Mutating a nanobody against HapK

The target is the REDY-like protein HapK from Mycobacteriaceae, possibly just one domain of it. The site is a largely helical surface with neighbouring loops.

Target sequence: MPISAVNTFRLRSGVTAEQFERFSADLDRPTCLAFDVVLGFEVYLVDGADGASEATGDVTGASADVVEIMTVSSWPEWERVRDSSPELKPVVQRFDELVEPGSVATLLTRKTTLPQEI

Starting nanobody (VHH): QVQLQESGGGSVQAGGSLRLSCVASGSISDIRLVDWYRQAPGKQRELVAGIISSGSTMYGDFVKGRFTISRDNAKNTVYLQMDSLKPEDTAVYYCAAQLWGPPWTNDLYWGHGTQVTVSS

Structure prediction before any mutation:
Amino acid sequence: MPISAVNTFRLRSGVTAEQFERFSADLDRPTCLAFDVVLGFEVYLVDGADGASEATGDVTGASADVVEIMTVSSWPEWERVRDSSPELKPVVQRFDELVEPGSVATLLTRKTTLPQEI
Amino acid sequence: QVQLQESGGGSVQAGGSLRLSCVASGSISDIRLVDWYRQAPGKQRELVAGIISSGSTMYGDFVKGRFTISRDNAKNTVYLQMDSLKPEDTAVYYCAAQLWGPPWTNDLYWGHGTQVTVSS
């Protein structure tokens, strides 16, 4: 059953959205999408939060700069691939240059399957 | 099982120097990244310096060239050289690391902290 991992995180001080977008386009997405278990990988830059519906409420220090959604056919298989694949080390090294440690939050989700009523 | 051990804290007069060490031990062979944080009483924990596996470094704005972070990969040890110390640098200093190896996580492993006291 496919799982969509929703990751949110902040960029390190001094890192621009353009720097992260280049990393995502040139290294992160191409490398991850090359694995058969990875069905999709979408990346979004956060432009702000809407009204009182802001989940973090405290946007001064707890807000996210990036939302990633990676869809995999099997989460356990992705974990095995991730942990055993040397081609992912350069990706992780660049990620560590750009992303504030401890800011990464992950939700494992599944797509709803009930049909819409007519 | 992974353990982090800080050392090198202590008391020094303003303008003095200290060198902190953080060593990772246990079943994990390599440090992926290390950040140093500090926390003074009544203050929030703040980033002092960080070094990642490629050797790239970063520093908090308050450091202003006074501190240098470095890494000895063969020993899984990270150093924080602190020069030109000021009374406002008085705090507990913590190392925090992410390690290579199974399982990979984004969680930080924290040391117990080492006290740095700078007297005027």

Residues are numbered sequentially along each chain, not by an antibody scheme. Nothing here is measured in a laboratory: both the structures and the outcomes are computed. Each trial mutates the incumbent, the best design so far, and is compared with it. The starting design is the first incumbent.

1. Q: Binder Leu33 in CDR1 grazes target Asp96 and Pro101, binder Asp35 grazes Pro101, and binder Met58 in CDR2 rests on target Arg12. What do L33H, D35S and M58Y do together? A: Predicted binding is reduced, and the mutations are dropped. The variant cannot be placed reliably on the target, and no single change can be blamed.

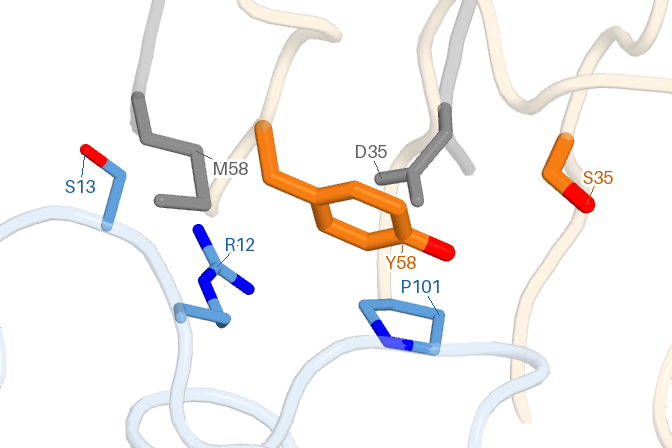
M58Y and D35S near target Arg12, Ser13 and Pro101, with old side chains gray, new ones orange and target residues blue. Dashes in these pictures mark polar contacts in a single prediction; a bond that most other predictions lack is treated as absent in the text.

2. Q: What happens with L33I alone, at the binder leucine that brushes target Asp96 and Pro101? A: The swap reduces predicted binding, so Leu33 stays. No dependable binding mode emerges. Isoleucine has the same bulk in a different shape, which suggests that fit matters here.

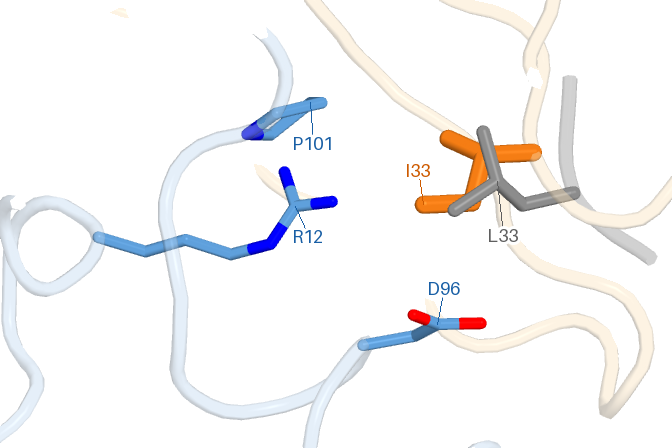
L33I with target Arg12, Asp96 and Pro101.

3. Q: In CDR2, binder Ser54 lightly contacts target Gln93 and Glu97, and binder Ser56 hydrogen-bonds to Glu97. In CDR3, binder Asn106 lies against target Val104. How do S54I, S56N and N106F fare? A: Predicted binding is reduced and the set is discarded. The modelled placement is uncertain. All three side chains grow, so crowding is possible.

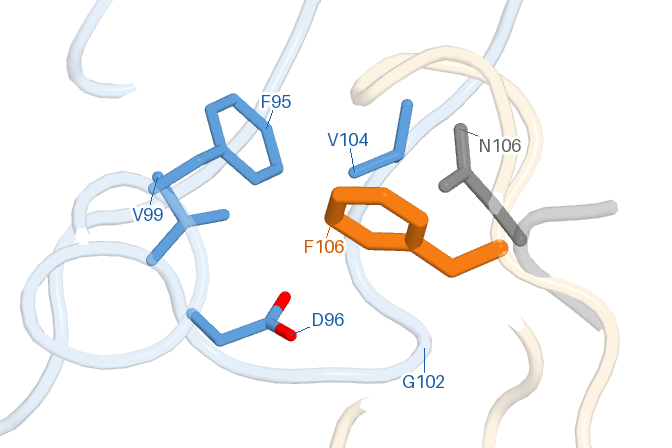
N106F, laid onto the earlier design's pose, near target Phe95, Asp96, Val99, Gly102 and Val104.

4. Q: Binder Ile52 in CDR2 sits against target Asp96 and Glu97. What follows from I52F with S56G and N106V, which alter the binder's contacts with target Glu97 and Val104? A: The incumbent stays, because predicted binding is reduced. The complex is too uncertain to read, though glycine cannot supply the hydroxyl that binder Ser56 offers.

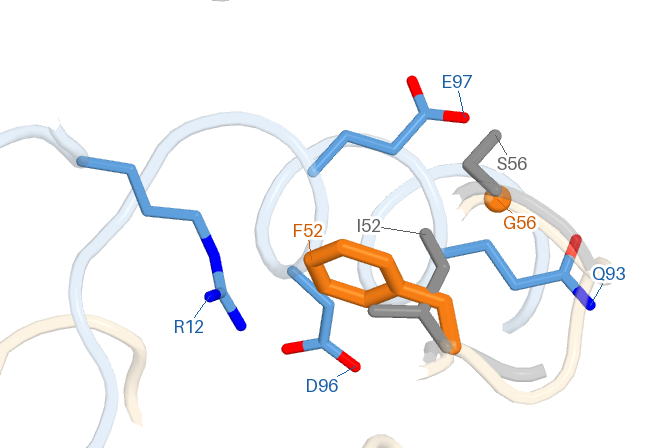
I52F and S56G, laid onto the earlier design's pose, near target Arg12, Gln93, Asp96 and Glu97.

5. Q: Binder Trp104 in CDR3 leans on target Arg82 and Val92. What does W104Y do? A: It reduces predicted binding and is not kept. No reliable placement is found. Tyrosine is still aromatic, but its hydroxyl may be awkward to bury on this partly hydrophobic surface.

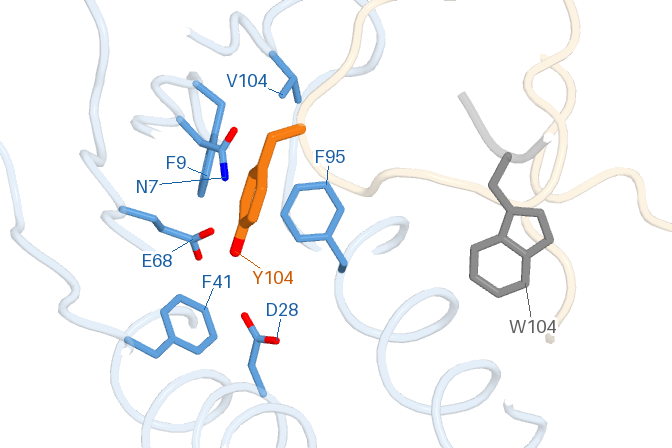
W104Y, laid onto the earlier design's pose, among target residues including Phe9, Asp28, Phe41, Glu68 and Phe95.

6. Q: Binder Ser53 in CDR2 hydrogen-bonds to target Gln93, binder Trp104 meets target Arg82 and Val92, and binder Leu108 in CDR3 has no lasting contact. What about S53N, W104G and L108M? A: Predicted binding is reduced, leaving the incumbent in place. The binding mode is unresolved. Removing the large ring plausibly costs packing, but that mutation is not isolated.

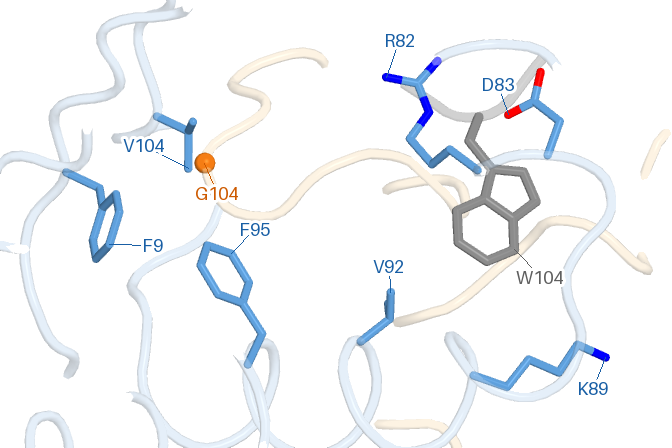
W104G, laid onto the earlier design's pose, near target residues including Arg82, Val92 and Phe95.

7. Q: In CDR3, binder Gln98 and Pro102 make no lasting target contact, while binder Trp104 lies on target Arg82 and Val92. What comes of Q98A, P102R and W104F? A: Predicted binding is improved, and this becomes the incumbent. The nanobody shifts. Its Phe104 nestles against target Arg82, Val91, Val92 and Phe95, and its Pro103 now meets target Arg82, Asp83 and Val92. Binder Arg32 loses touch with target Val92, binder Ala98 makes no steady contact, and binder Arg102 comes near the like-charged target Arg82. A compact, nonpolar ring may suit this patch, but the credit belongs to the set.

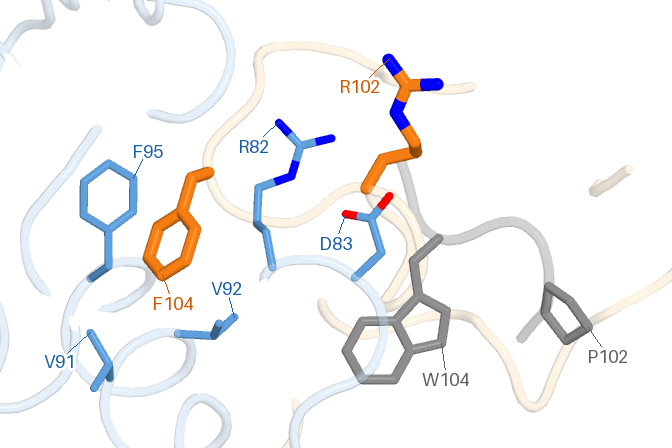
W104F and P102R, with the old binder laid onto the new pose, near target Arg82, Asp83, Val91, Val92 and Phe95.

8. Q: Binder Arg32 in CDR1 lies against target Asp96 and forms a salt bridge with it. How does R32G fare? A: Predicted binding is greatly reduced, so the arginine stays. The variant finds no trustworthy placement. Glycine offers neither charge nor packing, which suggests that Arg32 anchors the binder.

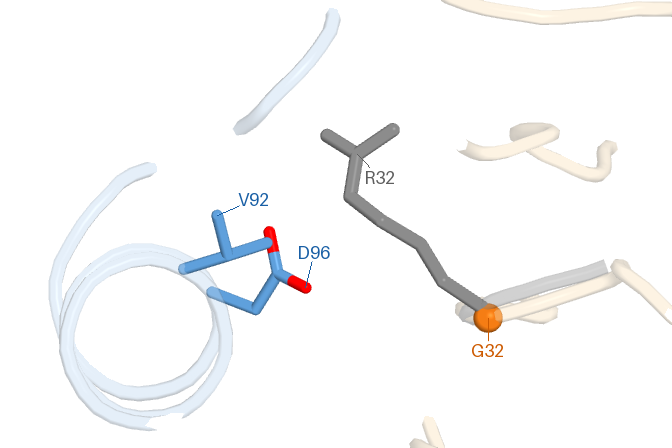
R32G, laid onto the earlier design's pose, with target Val92 and Asp96.

9. Q: Binder Ser53 hydrogen-bonds to target Gln93, binder Tyr59 in CDR2 skims target Ser13, and binder Leu108 skims target Pro101 and Gly102. What do S53G, Y59L and L108Y do? A: Together they reduce predicted binding and are dropped. Binder Gly53 and Leu59 hold no steady contact, and binder Leu33 leaves target Pro101. Binder Tyr108 and Asn106 gain hydrogen bonds to the backbone of target Gly102, and binder Leu47 reaches Pro101. These gains apparently fail to offset the losses.

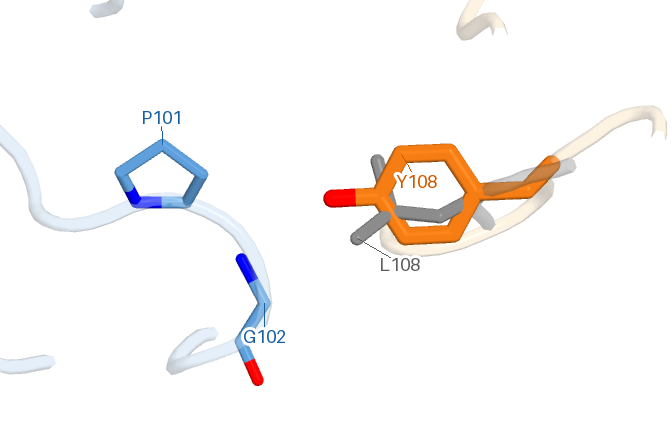
L108Y with target Pro101 and Gly102.

10. Q: Binder Leu33 now presses against target Asp96 and Pro101. What is the effect of L33T? A: The mutation improves predicted binding and is carried forward. Binder Thr33 keeps the Asp96 contact, while binder Asp35 settles on Pro101 and framework Tyr37 hydrogen-bonds to that proline's backbone. Binder Arg32 regains target Val92. Threonine is smaller and more polar than leucine or isoleucine, so it may suit the acidic neighbour and let the surfaces close up.

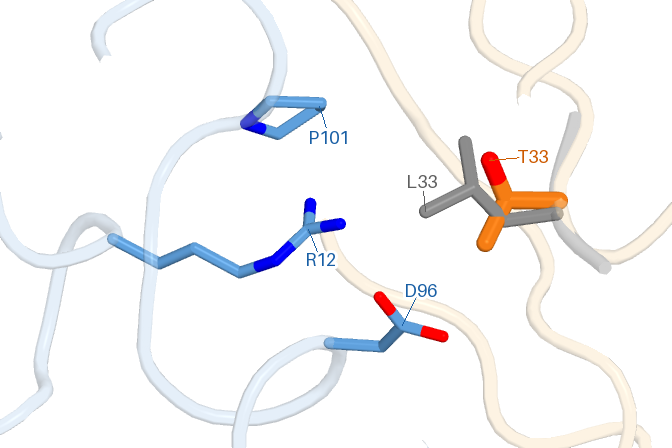
L33T with target Arg12, Asp96 and Pro101.

11. Q: Binder Ser56 is by now only in slight contact with target Glu97. What does S56Y bring? A: Predicted binding is reduced, and serine is retained. The ring does lie against Glu97, but binder Thr33 loses target Asp96 and binder Tyr37 loses its bond to target Pro101. The added bulk may nudge the binder away from more useful contacts.

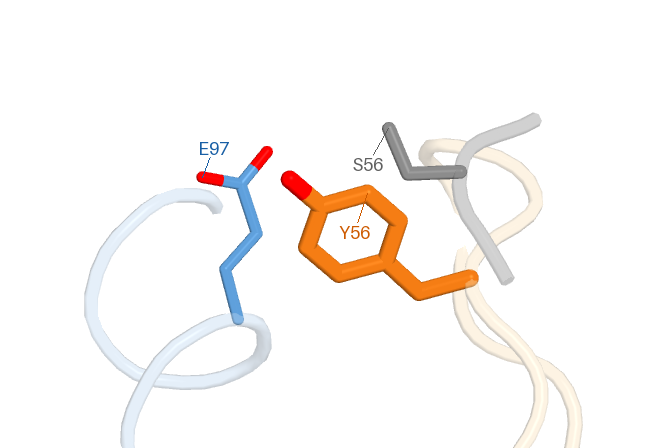
S56Y with target Glu97.

12. Q: Binder Thr33 rests on target Asp96. How does T33K compare? A: A large reduction in predicted binding follows, so threonine stays. No convincing complex is modelled. Lysine could in principle pair with aspartate, but it is probably too long for this spot, and it adds a positive charge beside binder Arg32.

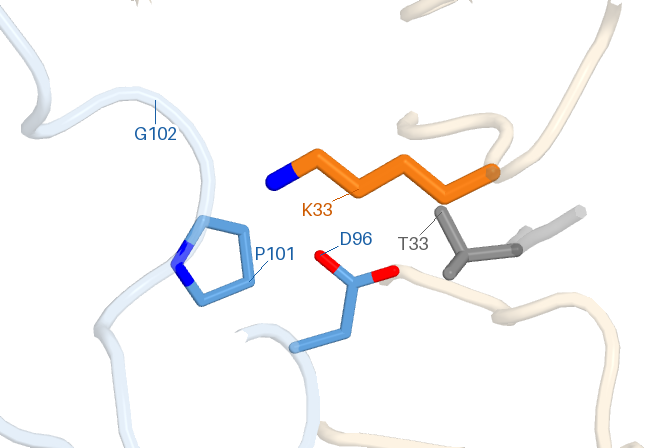
T33K with target Asp96, Pro101 and Gly102.

13. Q: Binder Ser54 just reaches target Glu97. What happens with S54T? A: Predicted binding is improved, giving a new incumbent. Binder Thr54 sits against target Gln93. Framework Leu47 moves from target Pro101 to target Arg12, and binder Leu108 takes up Pro101. The extra methyl group probably adds packing while the hydroxyl keeps the position polar.

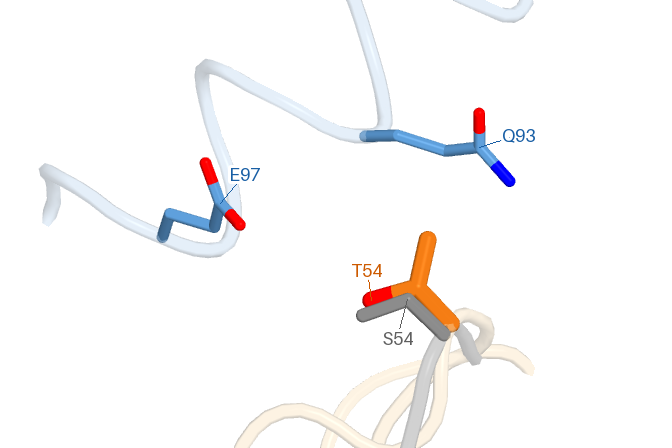
S54T with target Gln93 and Glu97.

14. Q: Binder Arg32 lies along target Val92 and Asp96, forming a salt bridge with the latter. What does R32Y do? A: Predicted binding is sharply reduced, and the mutation is dropped. The placement is again unreliable. Tyrosine supplies bulk without charge, so this result and R32G both point to the salt bridge.

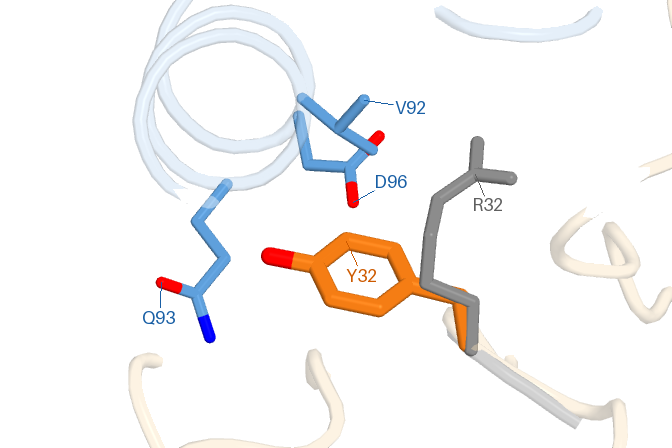
R32Y, laid onto the earlier design's pose, with target Val92, Gln93 and Asp96.

15. Q: Binder Arg102 now pairs with target Glu79, though close to target Arg82. Binder Phe104 contacts target Arg82, Val91, Val92 and Phe95, and binder Thr105 grazes target Arg82, Pro101 and Val104. What about R102Y, F104R and T105V? A: The incumbent holds, as predicted binding is greatly reduced. Binder Tyr102 lies on target Arg82, binder Arg104 only brushes target Val104, and binder Val105 meets target Thr106. Binder Asp35 loses a salt bridge to target Arg12, binder Leu47 leaves that arginine too, and binder Ser53 loses its bond to target Gln93. Replacing a hydrophobic ring with a charge and giving up the Glu79 pairing may both contribute.

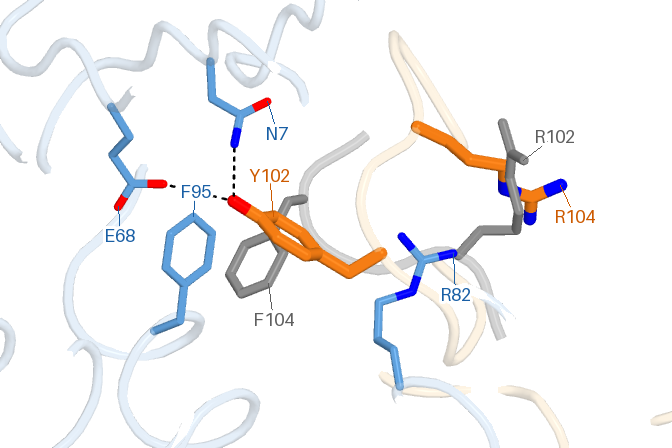
F104R and R102Y, with the old binder laid onto the new pose, near target Asn7, Glu68, Arg82 and Phe95.

16. Q: Binder Pro103 in CDR3 fits against target Arg82, Asp83 and Val92. What is the result of P103D? A: It strongly reduces predicted binding, so proline stays. Binder Asp103 makes only glancing contact with Arg82. Binder Asp35 and Leu47 lose target Arg12, and framework Asp61 loses a backbone hydrogen bond with target Ser13. Proline probably shapes the loop and provides a nonpolar face, whereas aspartate may be repelled by target Asp83.

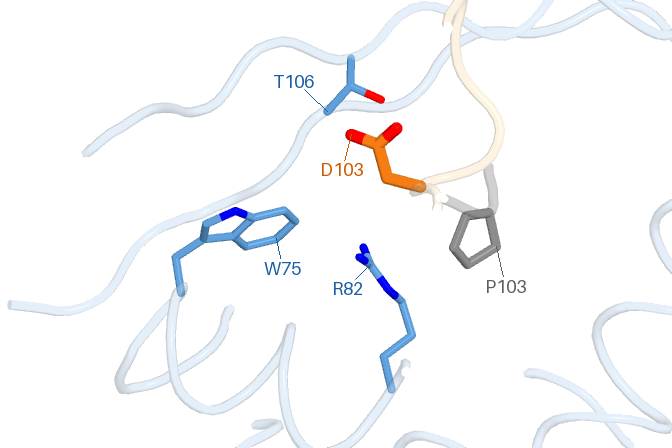
P103D, with the old binder laid onto the new pose, near target Trp75, Arg82 and Thr106.

17. Q: Binder Met58 contacts target Arg12 and Glu97, while binder Pro103 and Phe104 cover the patch around target Arg82 and Val92. How do M58F, P103R and F104W fare? A: Predicted binding is reduced, and the set is not kept. Binder Phe58 keeps methionine's partners. Binder Arg103 forms salt bridges with target Asp28 and Glu68 and touches target Phe95, while binder Trp104 lies on target Arg82 and Thr106. Both leave Val92. Binder Leu47 moves to target Pro101, and the same links to target Arg12 and Ser13 vanish as with P103D. The new salt bridges seem not to repay the lost fit.

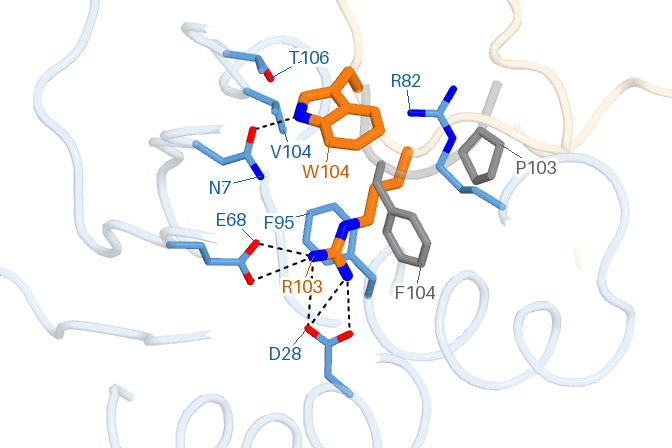
F104W and P103R near target residues including Asp28, Glu68, Arg82, Phe95 and Thr106.

The best design is the incumbent from trial 13, carrying L33T, S54T, Q98A, P102R and W104F. Its predicted binding is greatly improved over the start, and its interface is modelled with confidence.

Final sequence: QVQLQESGGGSVQAGGSLRLSCVASGSISDIRTVDWYRQAPGKQRELVAGIISTGSTMYGDFVKGRFTISRDNAKNTVYLQMDSLKPEDTAVYYCAAALWGRPFTNDLYWGHGTQVTVSS

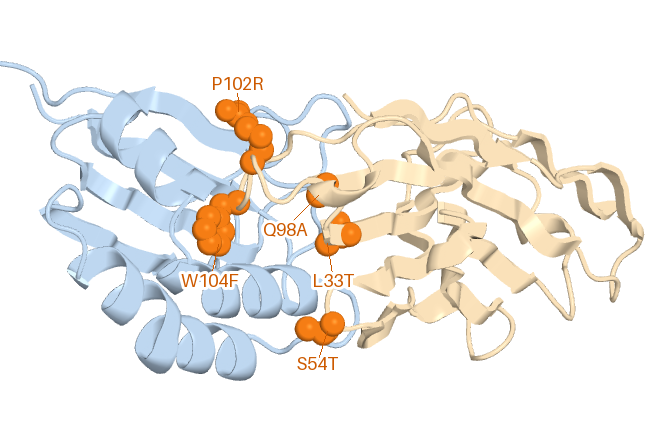
The final complex, with the target pale blue, the binder pale orange and side chains that differ from the start as orange spheres.

What does this target want from a binder? The predictions favor arginine at binder position 32 to pair with target Asp96, beside a small, polar threonine at 33. In CDR3 they favor proline at 103 and, tentatively, phenylalanine at 104, on the patch around target Val92. Binder Trp100 also covers target Lys89, Val92 and Gln93, though it is never varied. Binder Arg102 pairs with target Glu79, but its own contribution is not isolated.

In CDR2 the predictions favor small hydroxyl side chains: Ser53 and Thr54 toward target Gln93, and Ser56 near target Glu97. Binder Ile52 and Met58 add packing, while binder Asp35, Tyr37, Leu47 and Asp61 hold the target loops at Arg12, Ser13 and Glu100 to Gly102.

They disfavor losing the charge at binder position 32, long or bulky side chains at 33 and 56, and aspartate at 103. Tyrosine at 104 also fares poorly, as do the combinations that put arginine at 103 or 104. A new contact is worth little if it displaces those already holding the interface.